# Designing a helical minibinder against YjbR

The target was YjbR, a protein from Clostridia; the sequence used here may represent a single domain of it.

Target sequence: MKTEDIKAYCQSKNRAYEDHPFGDIPVCYKLNGKIFAQIYPLEEDRKITLKCSRDAGDFYRQVYPGIVVRGYHCPPVQQPFWNTVYHDRLPDEELLNMIDHAYEQVLHSFSRKVQKELETEPSETEEEECSDLEKKKRKKN

The site was mostly helical. It combined nonpolar and aromatic residues (A56, F59, Y60, V63, and the loop residues Y64 and P91) with acidic ones (D55, E93, E94) and polar ones (Q62, N97, H101, H108). The binder was a 65-residue miniprotein that faced it with two helices.

Starting binder: QEEEEKKRIEFLQKKLKEKLERLKEMKKSGDGNKKAIKRIKRFIKMLIRVLRRAMARLARKKAQQ

Structure prediction before any mutation:
Amino acid sequence: MKTEDIKAYCQSKNRAYEDHPFGDIPVCYKLNGKIFAQIYPLEEDRKITLKCSRDAGDFYRQVYPGIVVRGYHCPPVQQPFWNTVYHDRLPDEELLNMIDHAYEQVLHSFSRKVQKELETEPSETEEEECSDLEKKKRKKN
Amino acid sequence: QEEEEKKRIEFLQKKLKEKLERLKEMKKSGDGNKKAIKRIKRFIKMLIRVLRRAMARLARKKAQQ
């Protein structure tokens, strides 16, 4: 998949938004302040770092050796919950499933109350208070 | 690309066979390590799903040829 297609897929997730907490690279996709995807669009080293459960992360690393590796851009205690994926060597369908999993892991990390709020439309007050610049940063599905 | 998918399918089939045999051994021993058995069962389920998708991709490629 091309980088722009991956970005579009991440953006299609409900209430997902692009952010750049680390500068131009990686391009991050967040849900409610938490990162689920970190895109590294470097031509010679294209990869994406994705949130995962411990078990799913371990599974993907075993099944796709050298293609899916443990995340290394975070403290060691968090590394089992992140996978770095060399997606040019992976079927597109498998990448999309891994992005779906990453999004769901972040969504389910919130309380039930917050999950229900994220699954509904934003409040009228939130929309009225958003500037054009803030709306671009907090893109809705 | 078809060649790589065939190699991946063979790898997945070999891995599935290994994990099924391991699960059989763990159940036979009866050591009470329920977390380990649950973990390997989950791994086998995910492996079957990935294998089925890989086989479906290969079948679609052949139908287009």

All structures and binding outcomes described here were computed rather than measured. Each mutant was built from, and compared with, the baseline: the best design up to that point.

## 1. M46→L

The binder's M46, on helix 2, rested against the target's A56 and F59. Summary for M46→L: a predicted setback. The leucine kept A56 but traded F59 for Y60, and the binder's F43 lost the target's Q62, although helix 1 picked up contacts. Leucine is shorter and less flexible than methionine and may have fitted this arrangement less well. The starting design remained the baseline.

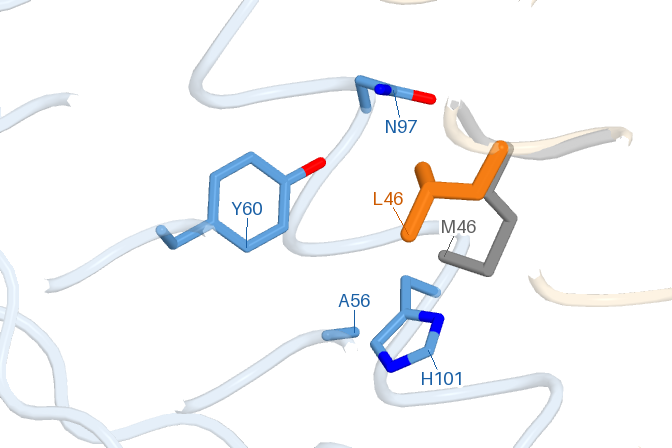
M46→L near target A56, Y60, N97 and H101, with the old binder laid onto the new pose; the old side chain is gray, the new one orange and target residues blue. Dashes in these pictures mark polar contacts in a single prediction; the text counts only contacts that most of the models share.

## 2. R42→L and M46→I

On helix 2, R42 formed a salt bridge with the target's D55, while M46 lay on A56 and F59. The pair's predicted effect on binding was unfavorable. The binder shifted, L42 found no steady partner, I46 touched only the target's Y60, and the binder's R53 lost its bridge to E94. Weaker charge pairing or a poorer nonpolar fit could have been responsible. Neither mutation was kept.

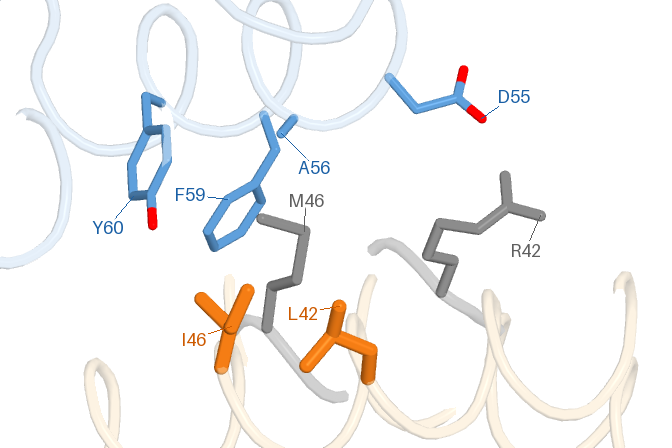
R42→L and M46→I beside target D55, A56, F59 and Y60.

## 3. F43→D and R57→K

F43 leaned on the target's F59 and Q62. Farther along helix 2, R57 lay against P91 and paired with E93 and E94. With F43→D and R57→K, the binder was predicted to grip the target far worse, and it could not be placed reliably. Aspartate put a negative charge where a ring had covered a nonpolar surface, and lysine offers fewer hydrogen bonds than arginine. Either could have hurt, and both were dropped.

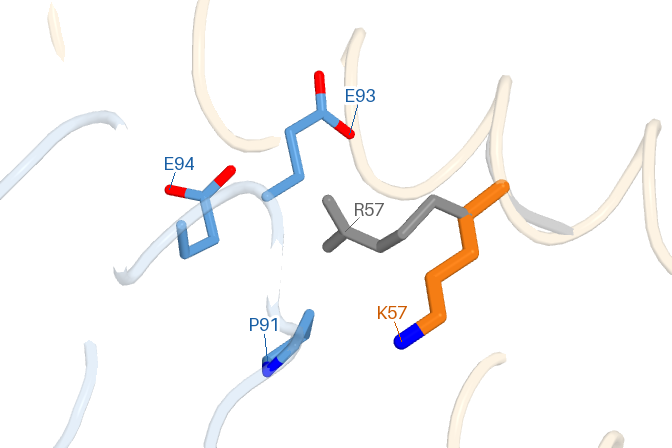
R57→K near target P91, E93 and E94, with the mutant laid onto the baseline pose.

## 4. R39→L

R39, on helix 2, formed salt bridges with the target's D55 and D58. Predicted binding after R39→L was much reduced, and no dependable pose emerged. Leucine cannot pair with carboxylates, so the starting arrangement may have relied on this charged anchor. The arginine stayed.

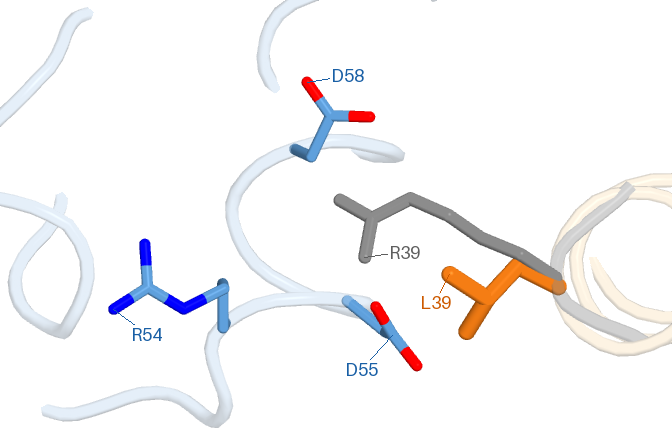
R39→L near target R54, D55 and D58, with the mutant laid onto the baseline pose.

## 5. R57→Y

This mutant changed only R57, the binder's link to the target's P91, E93 and E94. Note on R57→Y: expected binding fell sharply, and the binder's position became uncertain. Tyrosine can stack on a proline, but it is rigid and uncharged, which probably suited the neighboring glutamates poorly. The baseline stood.

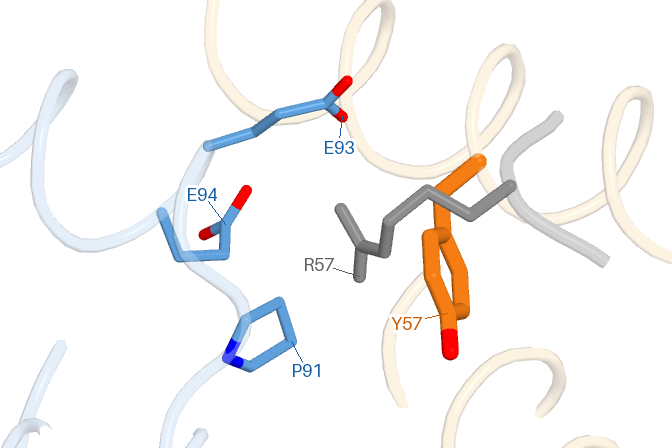
R57→Y with target P91, E93 and E94.

## 6. E5→T

E5, near the start of helix 1, only grazed the target's P91. In summary, E5→T was a large predicted setback, leaving no trustworthy pose. So faint a contact does not explain the result. Threonine is less comfortable in a helix than glutamate, so an effect on the binder's own fold was one possibility. The mutation was discarded.

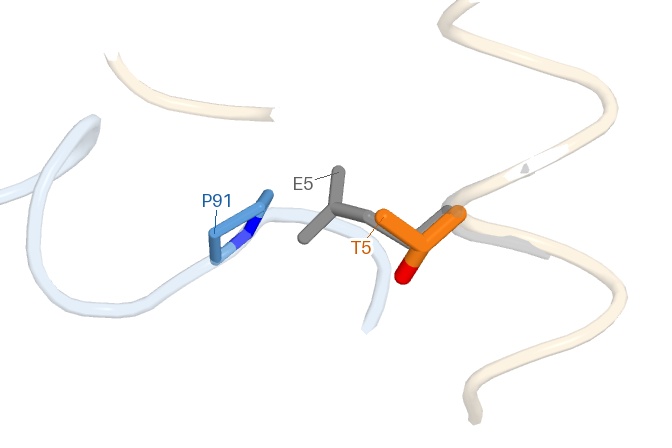
E5→T near target P91, with the mutant laid onto the baseline pose.

## 7. R53→K and R57→K

These arginines sat a turn apart on helix 2. R53 lay against the target's E93 and paired with E94, while R57 paired with both and touched P91. The computed effect of the double mutation was strongly unfavorable, with no reliable placement. Because the charge was preserved, the binder may have missed arginine's reach and its flat, hydrogen-bonding tip at one or both positions. Neither lysine was retained.

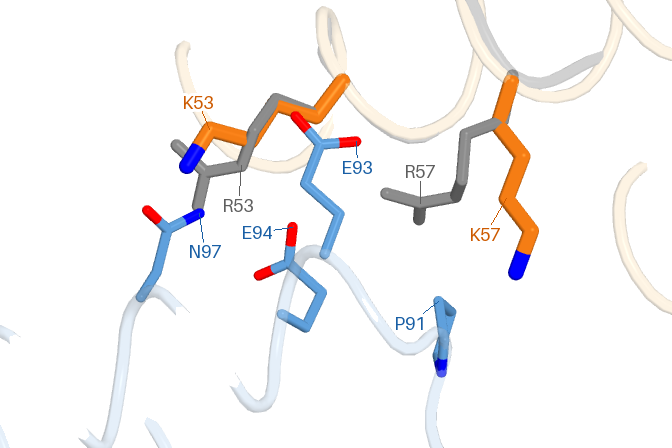
R53→K and R57→K near target P91, E93, E94 and N97, with the mutant laid onto the baseline pose.

## 8. L12→I and M46→L

L12, on helix 1, touched the target's V63, and M46, on helix 2, touched A56 and F59. With L12→I and M46→L, the binder was predicted to grip the target far better.

The pose shifted. I12 moved onto the target's F59 and L46 onto Y60, while the binder's F11 gained F59 and Q62, and R8 gained V63. R39 and R42 gave up their bridges to the target's D55, and F43 left Q62. Closer nonpolar packing by helix 1 apparently outweighed those losses.

Since M46→L alone had fared worse in mutant 1, L12→I made the difference in that background. It was never tried alone, so it may have needed L46. Both mutations entered the new baseline.

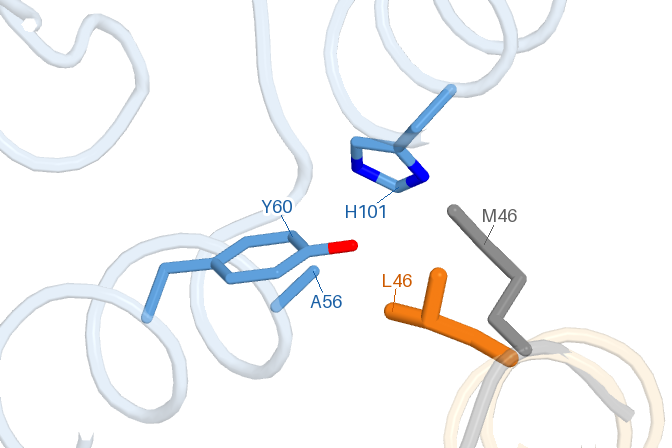
M46→L near target A56, Y60 and H101, with the old binder laid onto the new pose.

## 9. L47→I

L47, on helix 2, sat against the target's F59. Predicted binding after L47→I was improved. Isoleucine kept that contact, and the differences appeared elsewhere. The binder's R8 gained a hydrogen bond to the backbone of V63, I12 reached V63, and K15 settled on F59. Meanwhile F11 left the target's F59, R42 left H108, and V50 left Y60.

Isoleucine branches closer to the backbone than leucine, and that change in shape may have let helix 1 seat better. This mutant became the baseline.

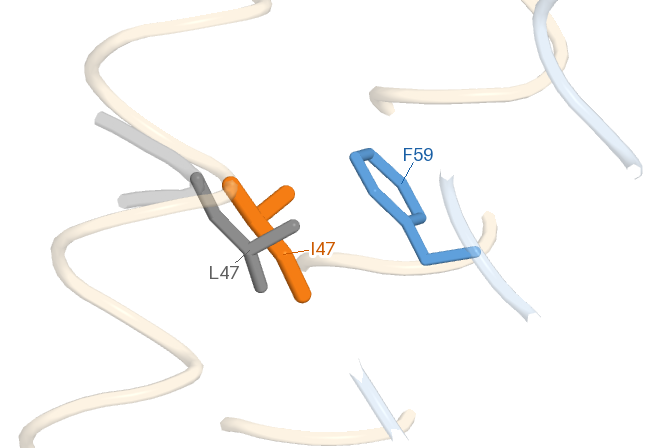
L47→I beside target F59.

## 10. R42→K and R53→V

R42 now only brushed the target's H108. R53 lay against E93 and N97, paired with E94, and hydrogen-bonded to N97. Note on this pair: expected binding stayed about level.

K42 remained marginal, and V53 rested on the target's P91 and E93. The binder's R49 picked up N97 and V50 picked up Y60 and E94, while F43 lost A56 and R57 lost its bonds to Y64 and E93. New packing plausibly offset the lost polar interactions. The baseline was unchanged.

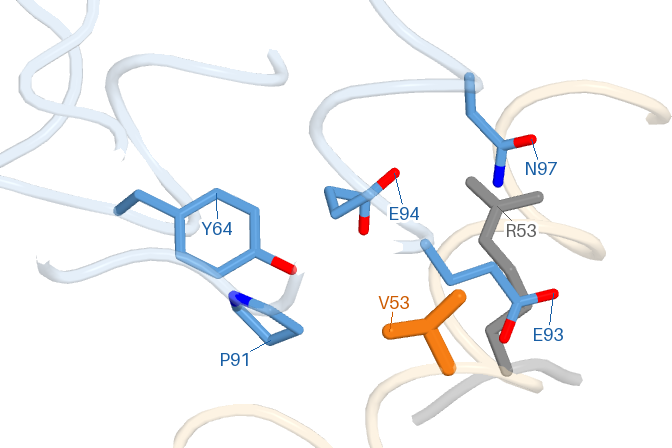
R53→V among target Y64, P91, E93, E94 and N97.

## 11. R8→F and K15→V

On helix 1, R8 hydrogen-bonded to the backbone of the target's V63 and lay along V63 and Y64, while K15 touched F59. Summary for R8→F with K15→V: a large predicted setback.

Both replacements kept the packing partners, but phenylalanine could not supply the hydrogen bond. The binder's R57 also lost its bond to the target's Y64 and its packing against P91 and E94. The missing backbone bond was a plausible cause, though this mutant could not separate the mutations. Both were rejected.

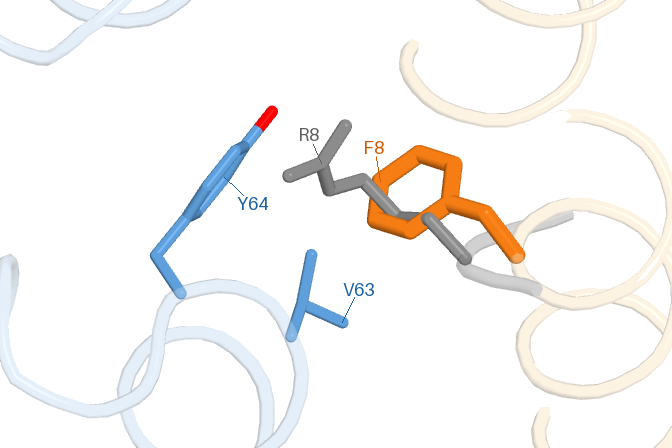
R8→F against target V63 and Y64.

## 12. E4→Q

E4, early in helix 1, had no lasting contact with the target. The computed effect of E4→Q on binding was essentially null. Glutamine made no steady contact either, and removing a charge outside the interface seemed to matter little. It was not carried forward.

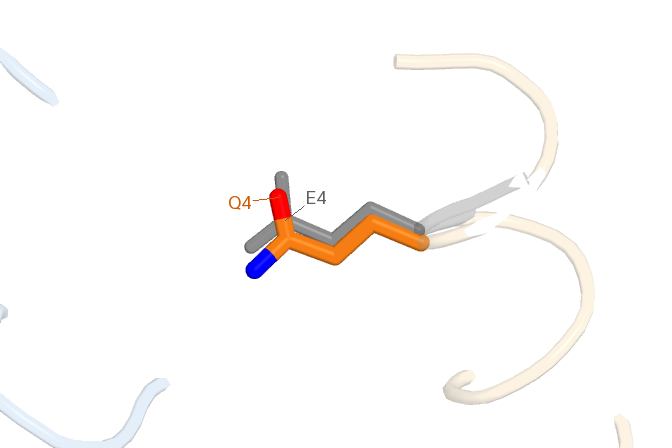
E4→Q, with no target residue close enough to be drawn.

## 13. R22→T and M55→Q

Neither R22, on helix 1, nor the binder's M55, on helix 2, touched the target consistently. With R22→T and M55→Q, the binder was predicted to grip about as well as before. The new residues also stayed clear of the interface, which probably explains the tolerance, and R53 added only some packing against the target's E94. The baseline was retained.

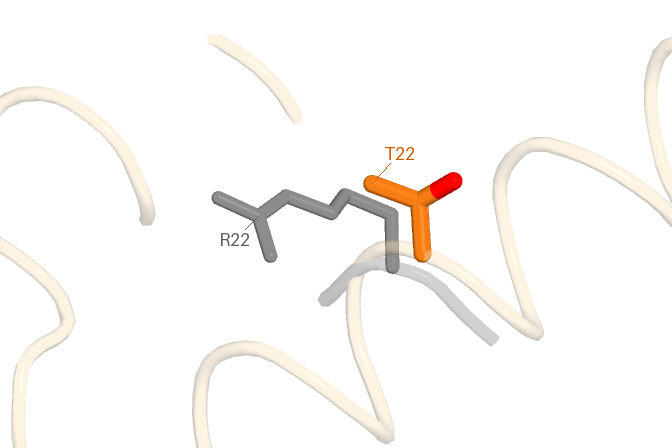
R22→T, with no target residue near enough to appear.

## 14. R53→L

Here R53, which engaged the target's E93, E94 and N97, was changed alone. Predicted binding after R53→L was about unchanged. Leucine lay against E93 and E94, and the binder's R57 lost its bridges to both. In exchange, F11 reached the target's F59, R49 reached N97, and V50 reached Y60.

As in mutant 10, packing seemed able to stand in for charge pairing, since even a glutamate has a nonpolar stem to lean on. The baseline kept R53.

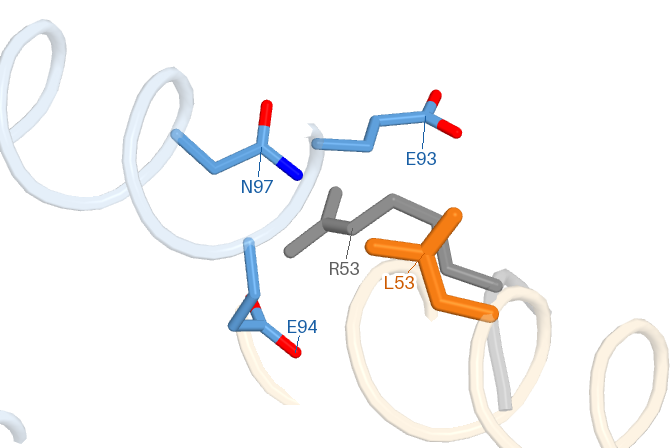
R53→L with target E93, E94 and N97.

## 15. F43→R and R57→W

F43 covered the target's D55, A56 and F59. R57 hydrogen-bonded to Y64, lay against P91 and E94, and paired with E93 and E94. Note on these mutations: expected binding dropped steeply.

R43 kept only the target's D55, and W57 only P91. The binder's I12 lost F59, L46 traded H101 for A56, and R53 lost its hydrogen bond to N97. A restored bridge from R39 to the target's D55 did not compensate. Placing a charge by the nonpolar patch and a bulky ring by the acidic one probably mismatched both, but their shares were unknown. Neither was kept.

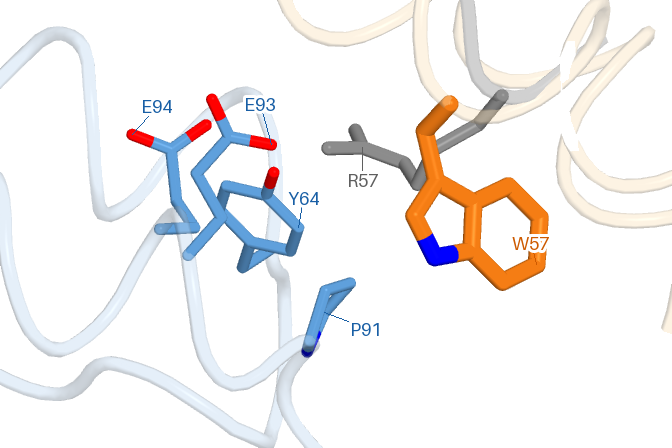
R57→W among target Y64, P91, E93 and E94.

## 16. R8→F

This mutant changed only R8, which bonded to the backbone of the target's V63 and lay along V63 and Y64. In summary, R8→F was a large predicted setback. The ring touched only V63. The binder's R57 again lost the target's Y64 and P91, and N97 passed from R53 to R49.

R8→F was therefore enough to produce a loss like that of mutant 11. In both cases the backbone hydrogen bond vanished, suggesting that it helped hold the two helices in position on the target. R8 stayed.

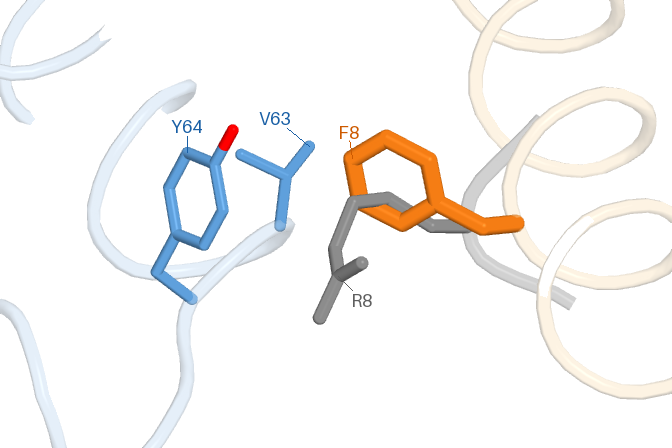
R8→F beside target V63 and Y64.

## 17. F11→Q and A54→N

F11, on helix 1, rested on the target's Q62 and V63, whereas A54, on helix 2, had no steady target partner. The pair's computed effect was strongly unfavorable, and no convincing pose was found. Glutamine removed a broad nonpolar face, while asparagine is a much poorer helix former than alanine. The interface, the fold or both may have suffered, and the mutations were dropped.

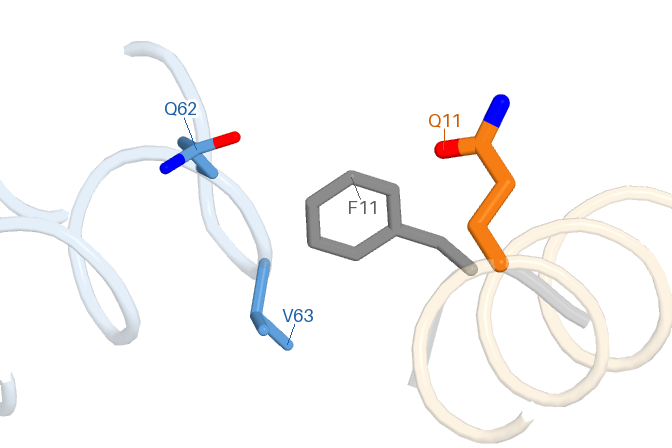
F11→Q near target Q62 and V63, with the mutant laid onto the baseline pose.

## 18. R53→I

R53, the binder's contact with the target's E93, E94 and N97, was replaced by isoleucine. With R53→I, the predicted grip was about the same. I53 lay against P91, E93 and E94, and the binder's F11 gained F59. R8 lost the target's Y64, and R57 lost its bonds to Y64 and E93. Like valine and leucine, isoleucine apparently exchanged polar interactions for packing at little net cost. The baseline stood.

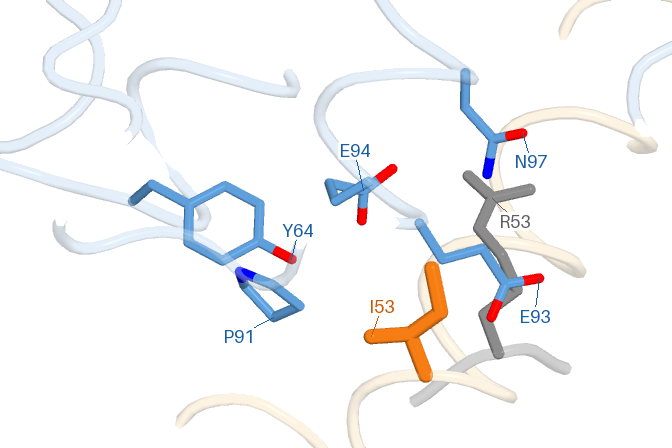
R53→I among target Y64, P91, E93, E94 and N97.

## The best design

The best design was mutant 9, carrying L12→I, M46→L and L47→I. It was predicted to bind far better than the starting design, with a confidently modelled interface.

Final binder: QEEEEKKRIEFIQKKLKEKLERLKEMKKSGDGNKKAIKRIKRFIKLIIRVLRRAMARLARKKAQQ

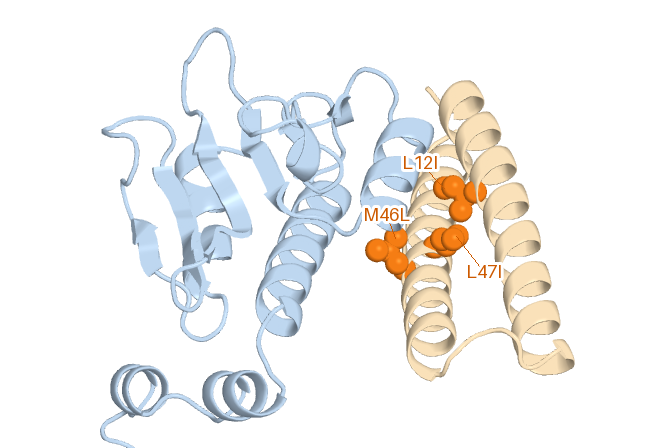
The whole final complex, with the target pale blue, the binder pale orange, and side chains that differ from the start shown as orange spheres.

## What this target wants from a binder

The predictions favored close nonpolar packing around the target's F59 and V63. The binder's I12, F43, L46, I47, V50 and K15 gathered on F59, with F11 and I12 on V63 and L46 extending to Y60 and H101. Shape mattered: isoleucine was preferred to leucine at 12 and 47, and leucine at 46 was part of a gain only when introduced with I12.

Around this patch, the predictions favored arginine at binder position 8, bonding to the backbone of the target's V63, and at 57, facing Y64, P91, E93 and E94. Every mutant that replaced either fared far worse, although only R8→F and R57→Y were tested singly. The binder's R60 added a bridge to E93 but was never varied. Position 53 accepted arginine or a branched aliphatic residue, and positions 4, 22 and 55, away from the interface, tolerated the polar substitutions tried.

The predictions argued against aromatic rings at binder positions 8 and 57 and, less firmly because other mutations came along, against polar or charged residues at 11 and 43. R39→L and E5→T were also costly in the starting design, though neither was retested after the pose shifted.